# Mutations in a minibinder against a serine/threonine-protein phosphatase

The target was a eukaryotic serine/threonine-protein phosphatase.

Target sequence: MDQLCVFSVSGDIHGQYTDLLRLFEYGGFPPEANYLFLGDYVDRGKQSLETICLLLAYKIKYPENFFLLRGNHECASINRIYGFYDECKRRFNIKLWKTFTDCFNCLPIAAIIDEKIFCCHGGLSPDLQSMEQIRRIMRPTDVPDTGV

Starting binder sequence: EDEFLKALKESGIEIWFEEDYKKTTKLSIEKEGNIMTFRIESKDGRPLKVDLINDKDDPEARKRKRIRKVFRKLR

Folding the sequences together gives this model.
């Protein structure tokens, strides 16, 4: 059974662990469905640790069916202020928070699905007007179908 | 499908489409609580390839190592 025919592309989560679980209940728990998350997993909500840990666990277990991008809240300067640092400090320690920072620094910033659908967290490039501009900036030598 | 593109712009997420994407893919919108999900499905059942774009050259093995370190710290 080819599970790669369908992808669910999800936006901001911000520590809303219960909503994430419901999303998986309706869409299927990995690897029954393929997922691409566009970032902003932590901050603001009450359960950033549960949220990010579940997502990271799925990424490790199903690397071909589960993808995580970096949002602006996967950055130490922001999540030190908007809740994640405080959650890590309260429930564990600051060393854990620093370890998350190293992990977040490795997350990709964008994804292309089927060579036709560019996905990123909002505000990546306000001057972008076409897929061809994106390919030229990031990987100008790639030869995907541009649809021209 | 036009409704999908409008909802996408309202969500604050950036997804950009090649002009002929409708020939080979279906798009739909799902919402669970506060999480917006855009479902992308190939029309002919072929696998959808995902290409990742990094701001650095980071191999997948390094990413996995860093993730495993997080779980060690939770112990």
């Amino acid at each position: 059974m080819d599970q790669l025919c369908v992808f669910s592309v999800s936006g901001d989560i911000h520590g809303q662990y219960t909503d994430l679980l419901r999303l998986f209940e309706y869409g299927g728990f990995p690897p029954e469905a393929n997922y691409l998350f566009l970032g902003d997993y932590v901050d603001r909500g009450k359960q950033s640790l549960e949220t990010i840990c579940l997502l990271l666990a799925y990424k490790i277990k199903y690397p071909e069916n589960f993808f995580l991008l970096r949002g602006n809240h996967e950055c130490a300067s922001i999540n030190r202020i908007y809740g994640f640092y405080d959650e890590c400090k309260r429930r564990f320690n600051i060393k854990l928070w620093k370890t998350f920072t190293d992990c977040f620094n490795c997350l990709p910033i964008a994804a292309i699905i089927d060579e036709k659908i560019f996905c990123c967290h909002g505000g990546l490039s306000p001057d972008l007007q076409s897929m061809e501009q994106i390919r030229r900036i990031m990987r100008p030598t790639d030869v995907p179908d541009t649809g021209v | 499908e036009d409704e999908f593109l409008k909802a996408l712009k309202e969500s604050g997420i950036e997804i950009w489409f090649e002009e002929d994407y409708k020939k080979t893919t279906k798009l739909s919108i799902e919402k669970e609580g506060n999480i917006m999900t855009f479902r992308i499905e190939s029309k002919d059942g072929r696998p959808l390839k995902v290409d990742l774009i990094n701001d650095k050259d980071d191999p997948e093995a390094r990413k996995r190592k860093r993730i495993r370190k997080v779980f060690r710290k939770l112990r």

All structures and outcomes below were computed predictions, not laboratory measurements.

## 1. Mutant F4P

Binder F4, in the first helix, had no stable contact with the target. F4P was a loser by a wide margin in predicted binding, so the starting design remained the incumbent, the best design so far. The mutant could not be placed reliably on the target. Proline lacks an amide hydrogen and restricts the backbone, so it may have disturbed the helix.

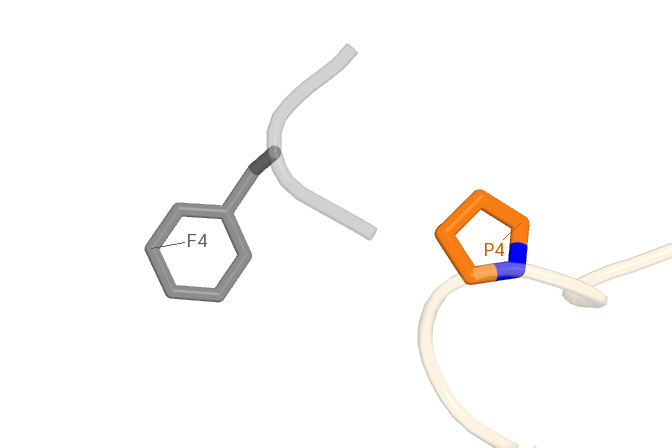
F4P is shown with the old side chain in gray and the new one in orange; target residues, otherwise blue, are too distant to appear. Only one of the repeated predictions is pictured each time, with dashes for its possible hydrogen bonds; the discussion ignores those that don't recur across predictions.

## 2. Mutant E41A

Binder E41, in the third strand, rested against target V6. Predicted binding after E41A was on par with that of the incumbent, which was retained. Alanine still touched target V6, suggesting that this contact needed neither the length nor the charge of glutamate.

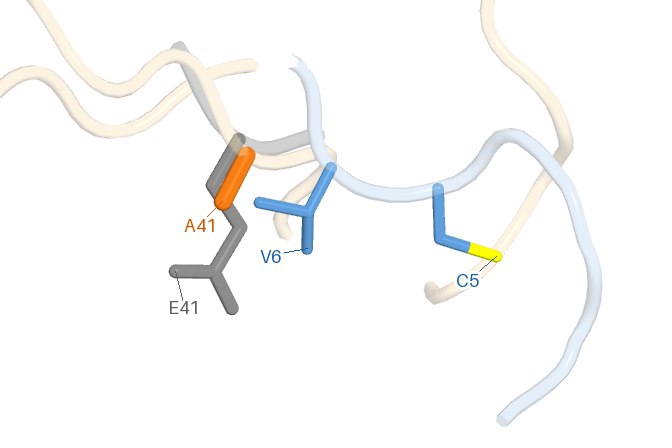
E41A is shown with target C5 and V6.

## 3. Mutant K49E + K73R

Binder loop residue K49 formed a backbone hydrogen bond with target D114, while K73, in the second helix, lay against target T99. Engineered into the incumbent, K49E + K73R was predicted to loosen binding greatly and was discarded. No dependable binding arrangement emerged. Placing glutamate near the acidic target residues D114 and E115 may have caused repulsion, but neither mutation was tested alone.

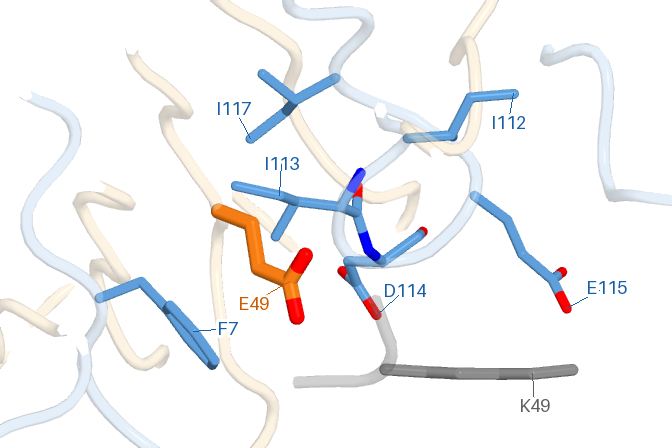
K49E is shown with target F7, I112, I113, D114, E115 and I117.

## 4. Mutant L48F

Binder loop residue L48 hydrogen-bonded to the backbone of target L4 and nestled among target C5, F7, I113 and D114. For L48F, the computed binding verdict was strongly unfavorable, and leucine stayed. The position of the mutant on the target was uncertain. Although phenylalanine is also hydrophobic, its larger, rigid ring probably fitted this site poorly.

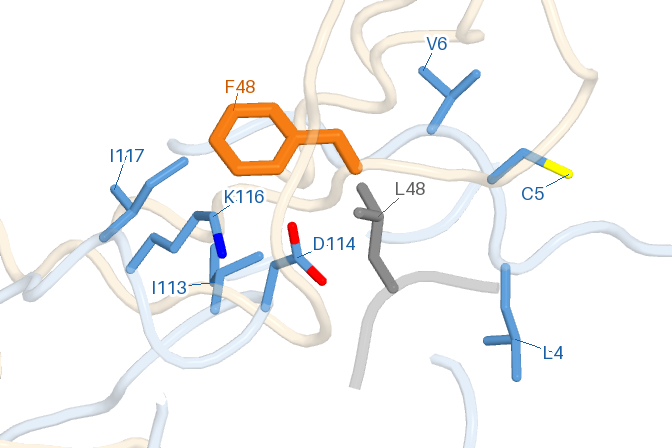
L48F is shown with target L4, C5, V6, I113, D114, K116 and I117.

## 5. Mutant L52T

Binder L52, in the fourth strand, contacted target F67 and P108. L52T was neutral for predicted binding and was not adopted. Threonine reached the same partners, so this nonpolar patch apparently accepted a smaller, partly polar side chain, perhaps through its methyl group.

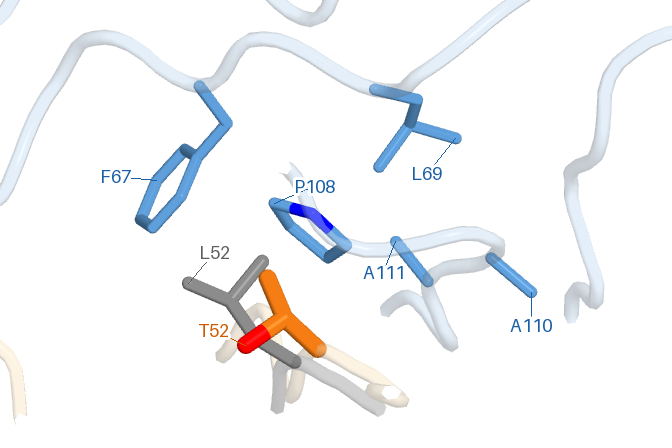
L52T is shown with target F67, L69, P108, A110 and A111.

## 6. Mutant E19Y

Binder E19, in the loop after the first strand, had no persistent target partner. Modelled binding after E19Y matched that of the incumbent, which stayed unchanged. Tyrosine likewise made no lasting contact, which probably explains why the added aromatic surface brought no benefit.

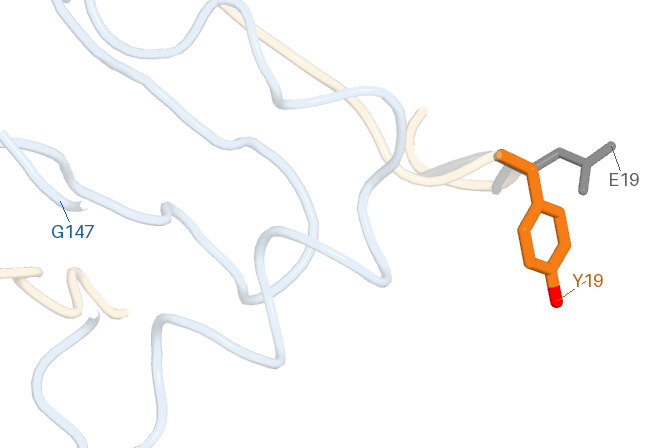
E19Y is shown with target G147.

## 7. Mutant A7E

Binder A7 sat in the first helix without consistently touching the target. The A7E mutation was predicted to tighten binding, and this mutant became the incumbent.

Glutamate made no stable target contact either. Elsewhere, binder K9 met target G122, binder S11 gained a backbone hydrogen bond with target D12, and binder L48 reached target V6. Binder E18 lost its salt bridge to target R135, and binder I40 lost contact with target V9. A subtle repositioning of the helix is possible, but no direct contact explained the gain.

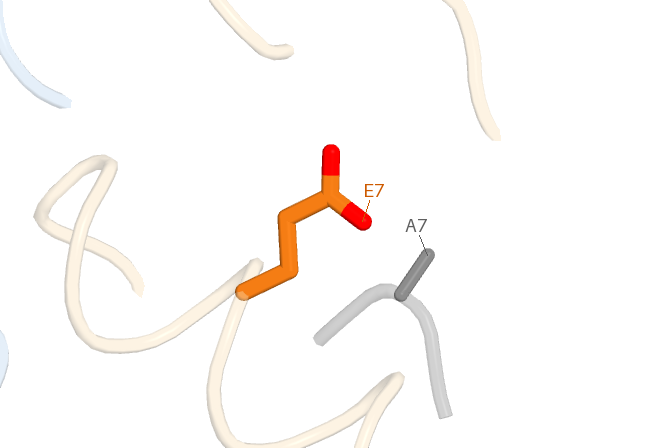
A7E is shown with no target residue near enough to draw.

## 8. Mutant K63L

Binder K63, in the second helix, touched target C106. For K63L, the predicted binding verdict was favorable, and the mutation joined A7E in the incumbent.

Leucine kept the contact with target C106 and added target K59 and L107. A nonpolar side chain probably suited this cysteine and leucine surface, and it also removed a positive charge near target K59. Farther away, binder W16 gained contact with target L128, while binder I53 lost its backbone hydrogen bond to target I109.

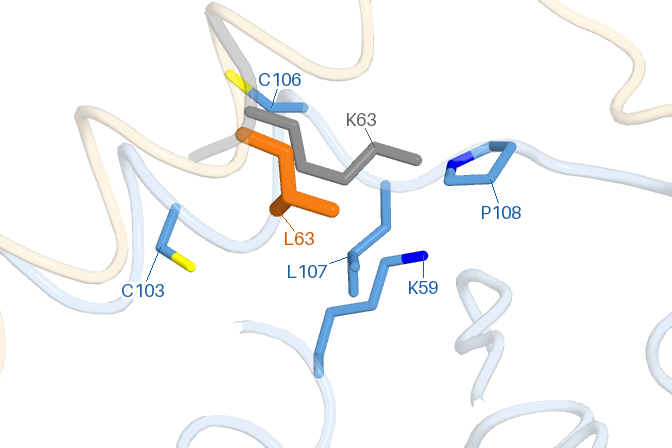
K63L is shown with target K59, C103, C106, L107 and P108.

## 9. Mutant F17L + K73E

Binder F17, in the first strand, leaned on target I117. Binder K73 touched target T99 and the similarly charged K95. F17L + K73E was neutral for modelled binding, and neither mutation was carried forward.

Leucine still met target I117, and glutamate kept both of the lysine's partners while adding a hydrogen bond to target T99. Binder D20, T24 and T25 gained contacts with target K116, D114 and I117, respectively, but binder W16 left target L128. Better charge pairing may have offset the loss of the aromatic ring, or both mutations may have mattered little.

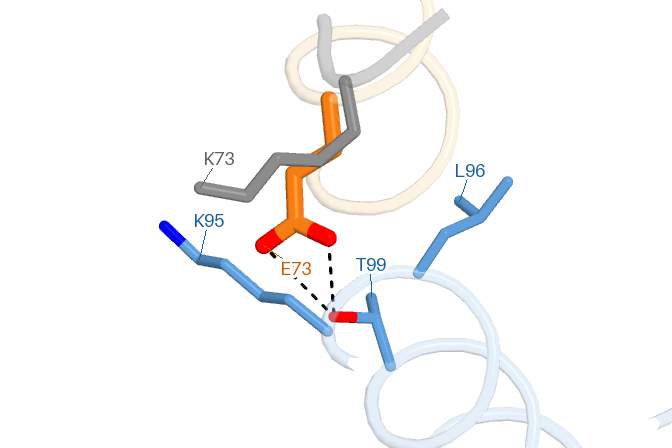
K73E is shown with target K95, L96 and T99.

## 10. Mutant K9R

Binder K9, in the first helix, lay against target G122. Predicted binding after K9R was level with that of the incumbent, so lysine stayed. Arginine spanned target G122 and G123, while binder W16 lost contact with target L128. These glycines offer no side chain to pair with, which may be why a longer reach added little.

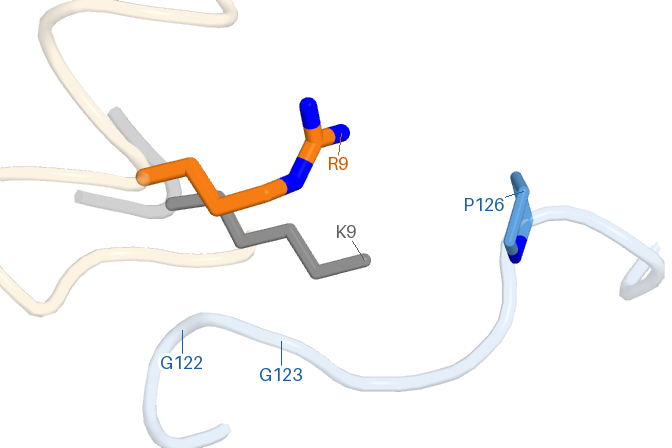
K9R is shown with target G122, G123 and P126.

## 11. Mutant N34L + E41D

Binder loop residue N34 shared a backbone-mediated hydrogen bond with target D19, and binder E41 contacted target V6. Introduced together, N34L + E41D was predicted to loosen binding sharply and was rejected.

The binder shifted, leaving L34 only grazing target D12 and D19, and D41 only grazing target C5 and V6. Binder S11 and G12 lost their backbone bonds to target D12 and G122, despite new packing by binder T37 and F38. Leucine may have suited its acidic surroundings poorly, and aspartate, a weak strand former, may have harmed a position that tolerated alanine. Their effects could not be separated.

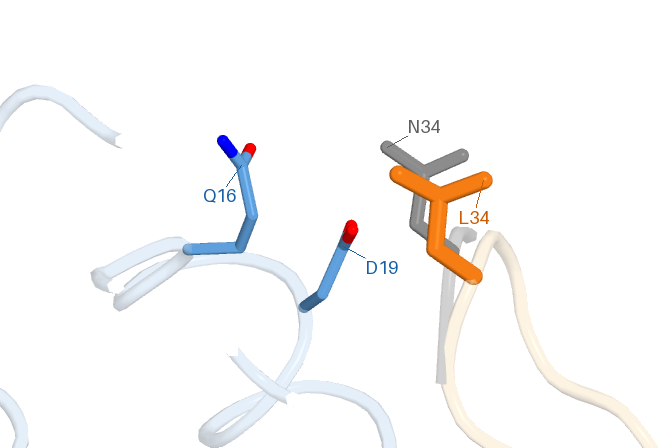
N34L is shown with target Q16 and D19.

## 12. Mutant E3P + D51E

Binder E3, near the start of the first helix, had no regular target contact. Binder D51, in the fourth strand, paired through its backbone with target I112. For E3P + D51E, the computed binding verdict was favorable, and both mutations entered the incumbent.

Proline found no target partner, glutamate kept the bond to target I112, and binder W16 lost contact with target L128. The contacts therefore did not explain the improvement. Proline often suits the beginning of a helix, and glutamate generally suits strands better than aspartate, so either mutation might have steadied the binder's fold.

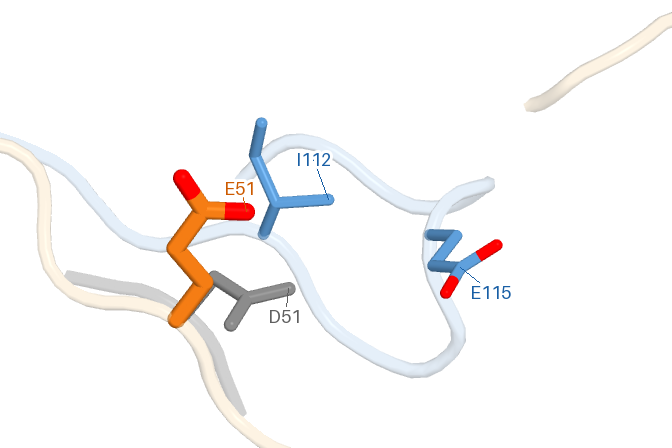
D51E is shown with target I112 and E115.

## 13. Mutant I40P

Binder I40, in the third strand, made a backbone hydrogen bond with target F7 and touched target I117. I40P was a heavy loser in predicted binding and was dropped.

Proline contacted both residues, but the hydrogen bond disappeared, as did that between binder S11 and target D12. New packing of binder F38 against target V9 did not compensate. Because proline cannot donate a backbone hydrogen bond, it probably interrupted strand pairing between the proteins.

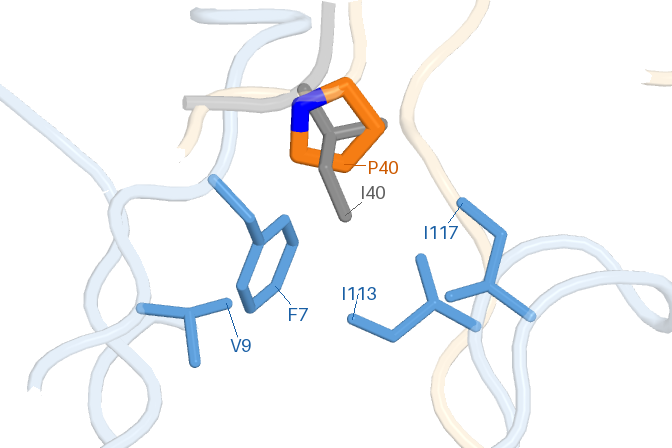
I40P is shown with target F7, V9, I113 and I117.

## 14. Mutant F4N

Binder F4 still lacked a stable target contact. Computed binding after F4N was comparable to that of the incumbent, which was kept. Asparagine also had no lasting partner, although binder E51 gained a salt bridge to target R135 and binder I53 exchanged target I112 for M138. The aromatic ring thus appeared dispensable, suggesting that the F4P penalty came from proline itself.

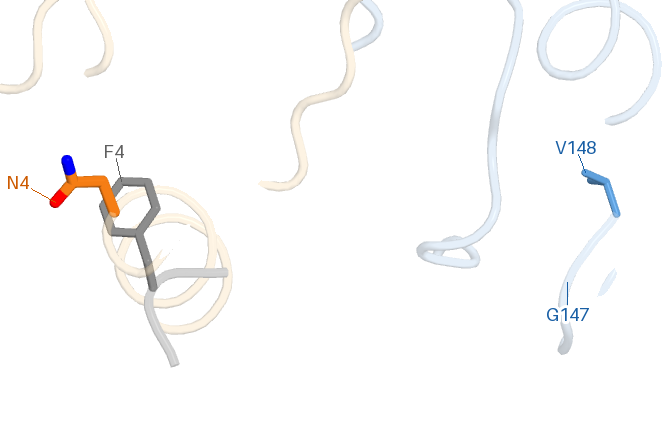
F4N is shown with target G147 and V148.

## 15. Mutant G33D

Binder G33, in the turn between the second and third strands, only brushed target D19. Engineered into the incumbent, G33D was predicted to loosen binding and was not retained.

Aspartate formed a salt bridge with target R22 but also sat against the negatively charged target D19. Neighboring binder N34 traded its backbone-mediated bond for other hydrogen bonds to target Q16 and D19. Charge repulsion, or the loss of glycine's flexibility in the turn, may have outweighed the salt bridge.

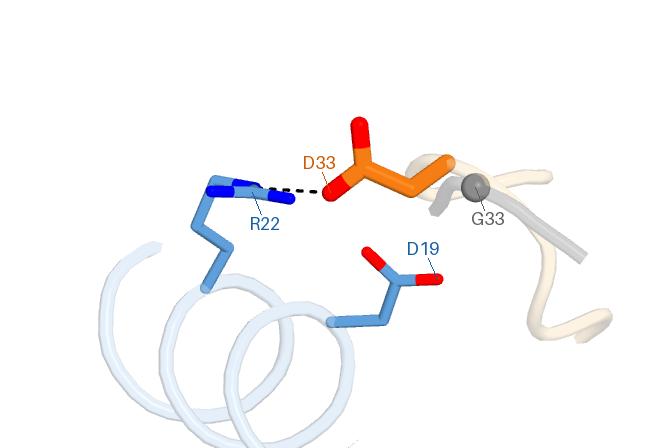
G33D is shown with target D19 and R22.

## 16. Mutant L48T

In the incumbent, binder L48 bonded to the backbone of target L4 and contacted target C5, V6, F7 and D114. For L48T, the modelled binding verdict was highly unfavorable, and leucine again stayed.

The binder adopted a different placement, with T48 making a backbone-mediated hydrogen bond to target Y17. Threonine was probably too small and polar for the original site. Together with L48F, this suggested a need for leucine's shape as well as its hydrophobicity.

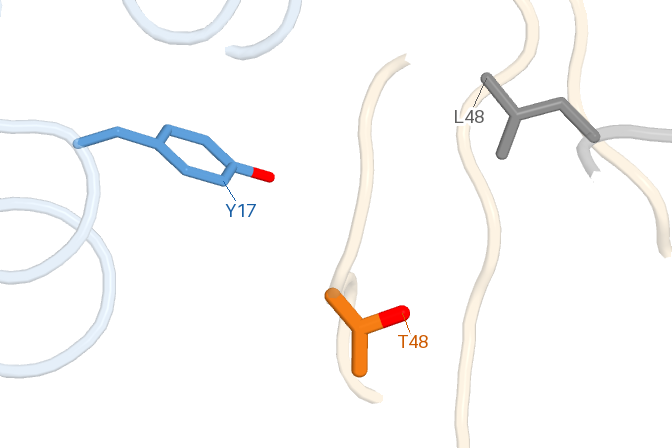
L48T is shown with target Y17.

## 17. Mutant S42D

Binder S42, in the third strand, paired through its backbone with target C5. S42D lost by a large margin in predicted binding and was set aside.

The binder moved, and the aspartate lay close to the acidic target D114. Backbone bonds from binder S11 and G12 to target D12 and G122 vanished, although other contacts appeared, including binder F38 with target F7. Repulsion and aspartate's low strand propensity may both have contributed.

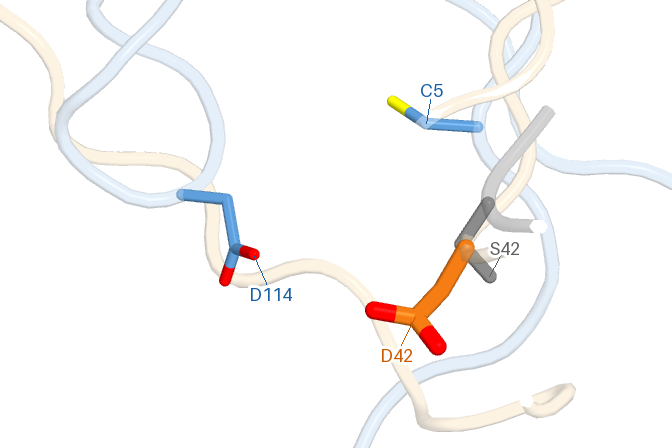
S42D is shown with target C5 and D114.

## 18. Mutant D55E

Binder D55, in the loop after the fourth strand, had no sustained target contact. Predicted binding after D55E was far worse than that of the incumbent, which was retained. The binder sat differently on the target, and glutamate had no stable partner there. The contacts offered no explanation, though the shorter aspartate may have supported the loop's shape.

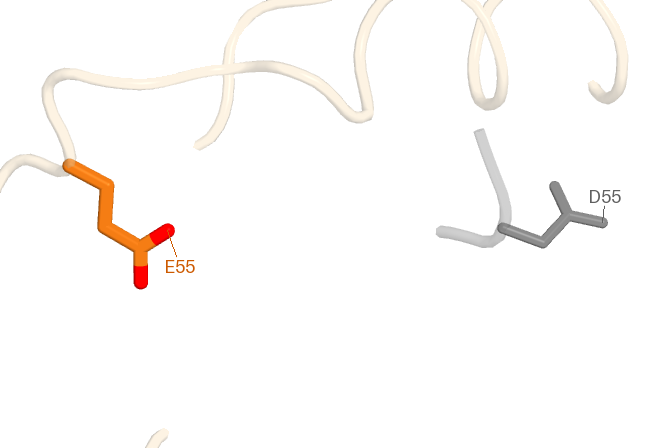
D55E is shown with no target residue close enough to appear.

## Final design and target preferences

The best design was E3P + A7E + D51E + K63L, reached with mutant 12. It was predicted to bind far better than the starting design, and its interface was modelled with confidence.

Final binder sequence: EDPFLKELKESGIEIWFEEDYKKTTKLSIEKEGNIMTFRIESKDGRPLKVELINDKDDPEARLRKRIRKVFRKLR

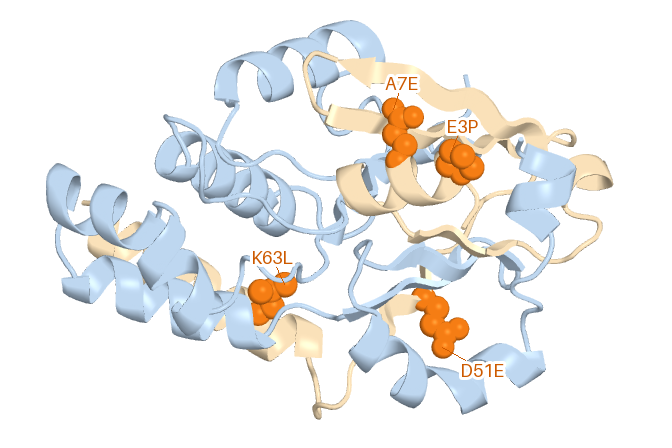
The final complex is shown with the target in pale blue, the binder in pale orange and the mutated side chains as orange spheres.

The predictions favored a binder that paired its backbone extensively with the target. Binder M36, F38, I40 and S42 bonded to target G11, V9, F7 and C5. Binder E14, W16 and E18 bonded to target C120, F118 and K116, and binder K49, E51 and I53 to target D114, I112 and A110. These segments appeared to need residues compatible with an extended backbone.

Among side chains, the predictions favored leucine at binder position 48, against target C5, V6 and F7, and at position 63, against target C106 and L107. Nonpolar binder residues I35, V50, I67, V70, F71 and L74 covered further hydrophobic surface but were not varied. Binder positions 41 and 52 tolerated alanine and threonine, respectively. A7E and the pair E3P + D51E were also favored, possibly through indirect effects.

The predictions argued against proline at binder positions 4 and 40, phenylalanine or threonine at 48, and aspartate at 33 or 42, near target D19 and D114. They also disfavored K49E + K73R and N34L + E41D as pairs, and favored keeping binder D55 even though it had no stable contact with the target.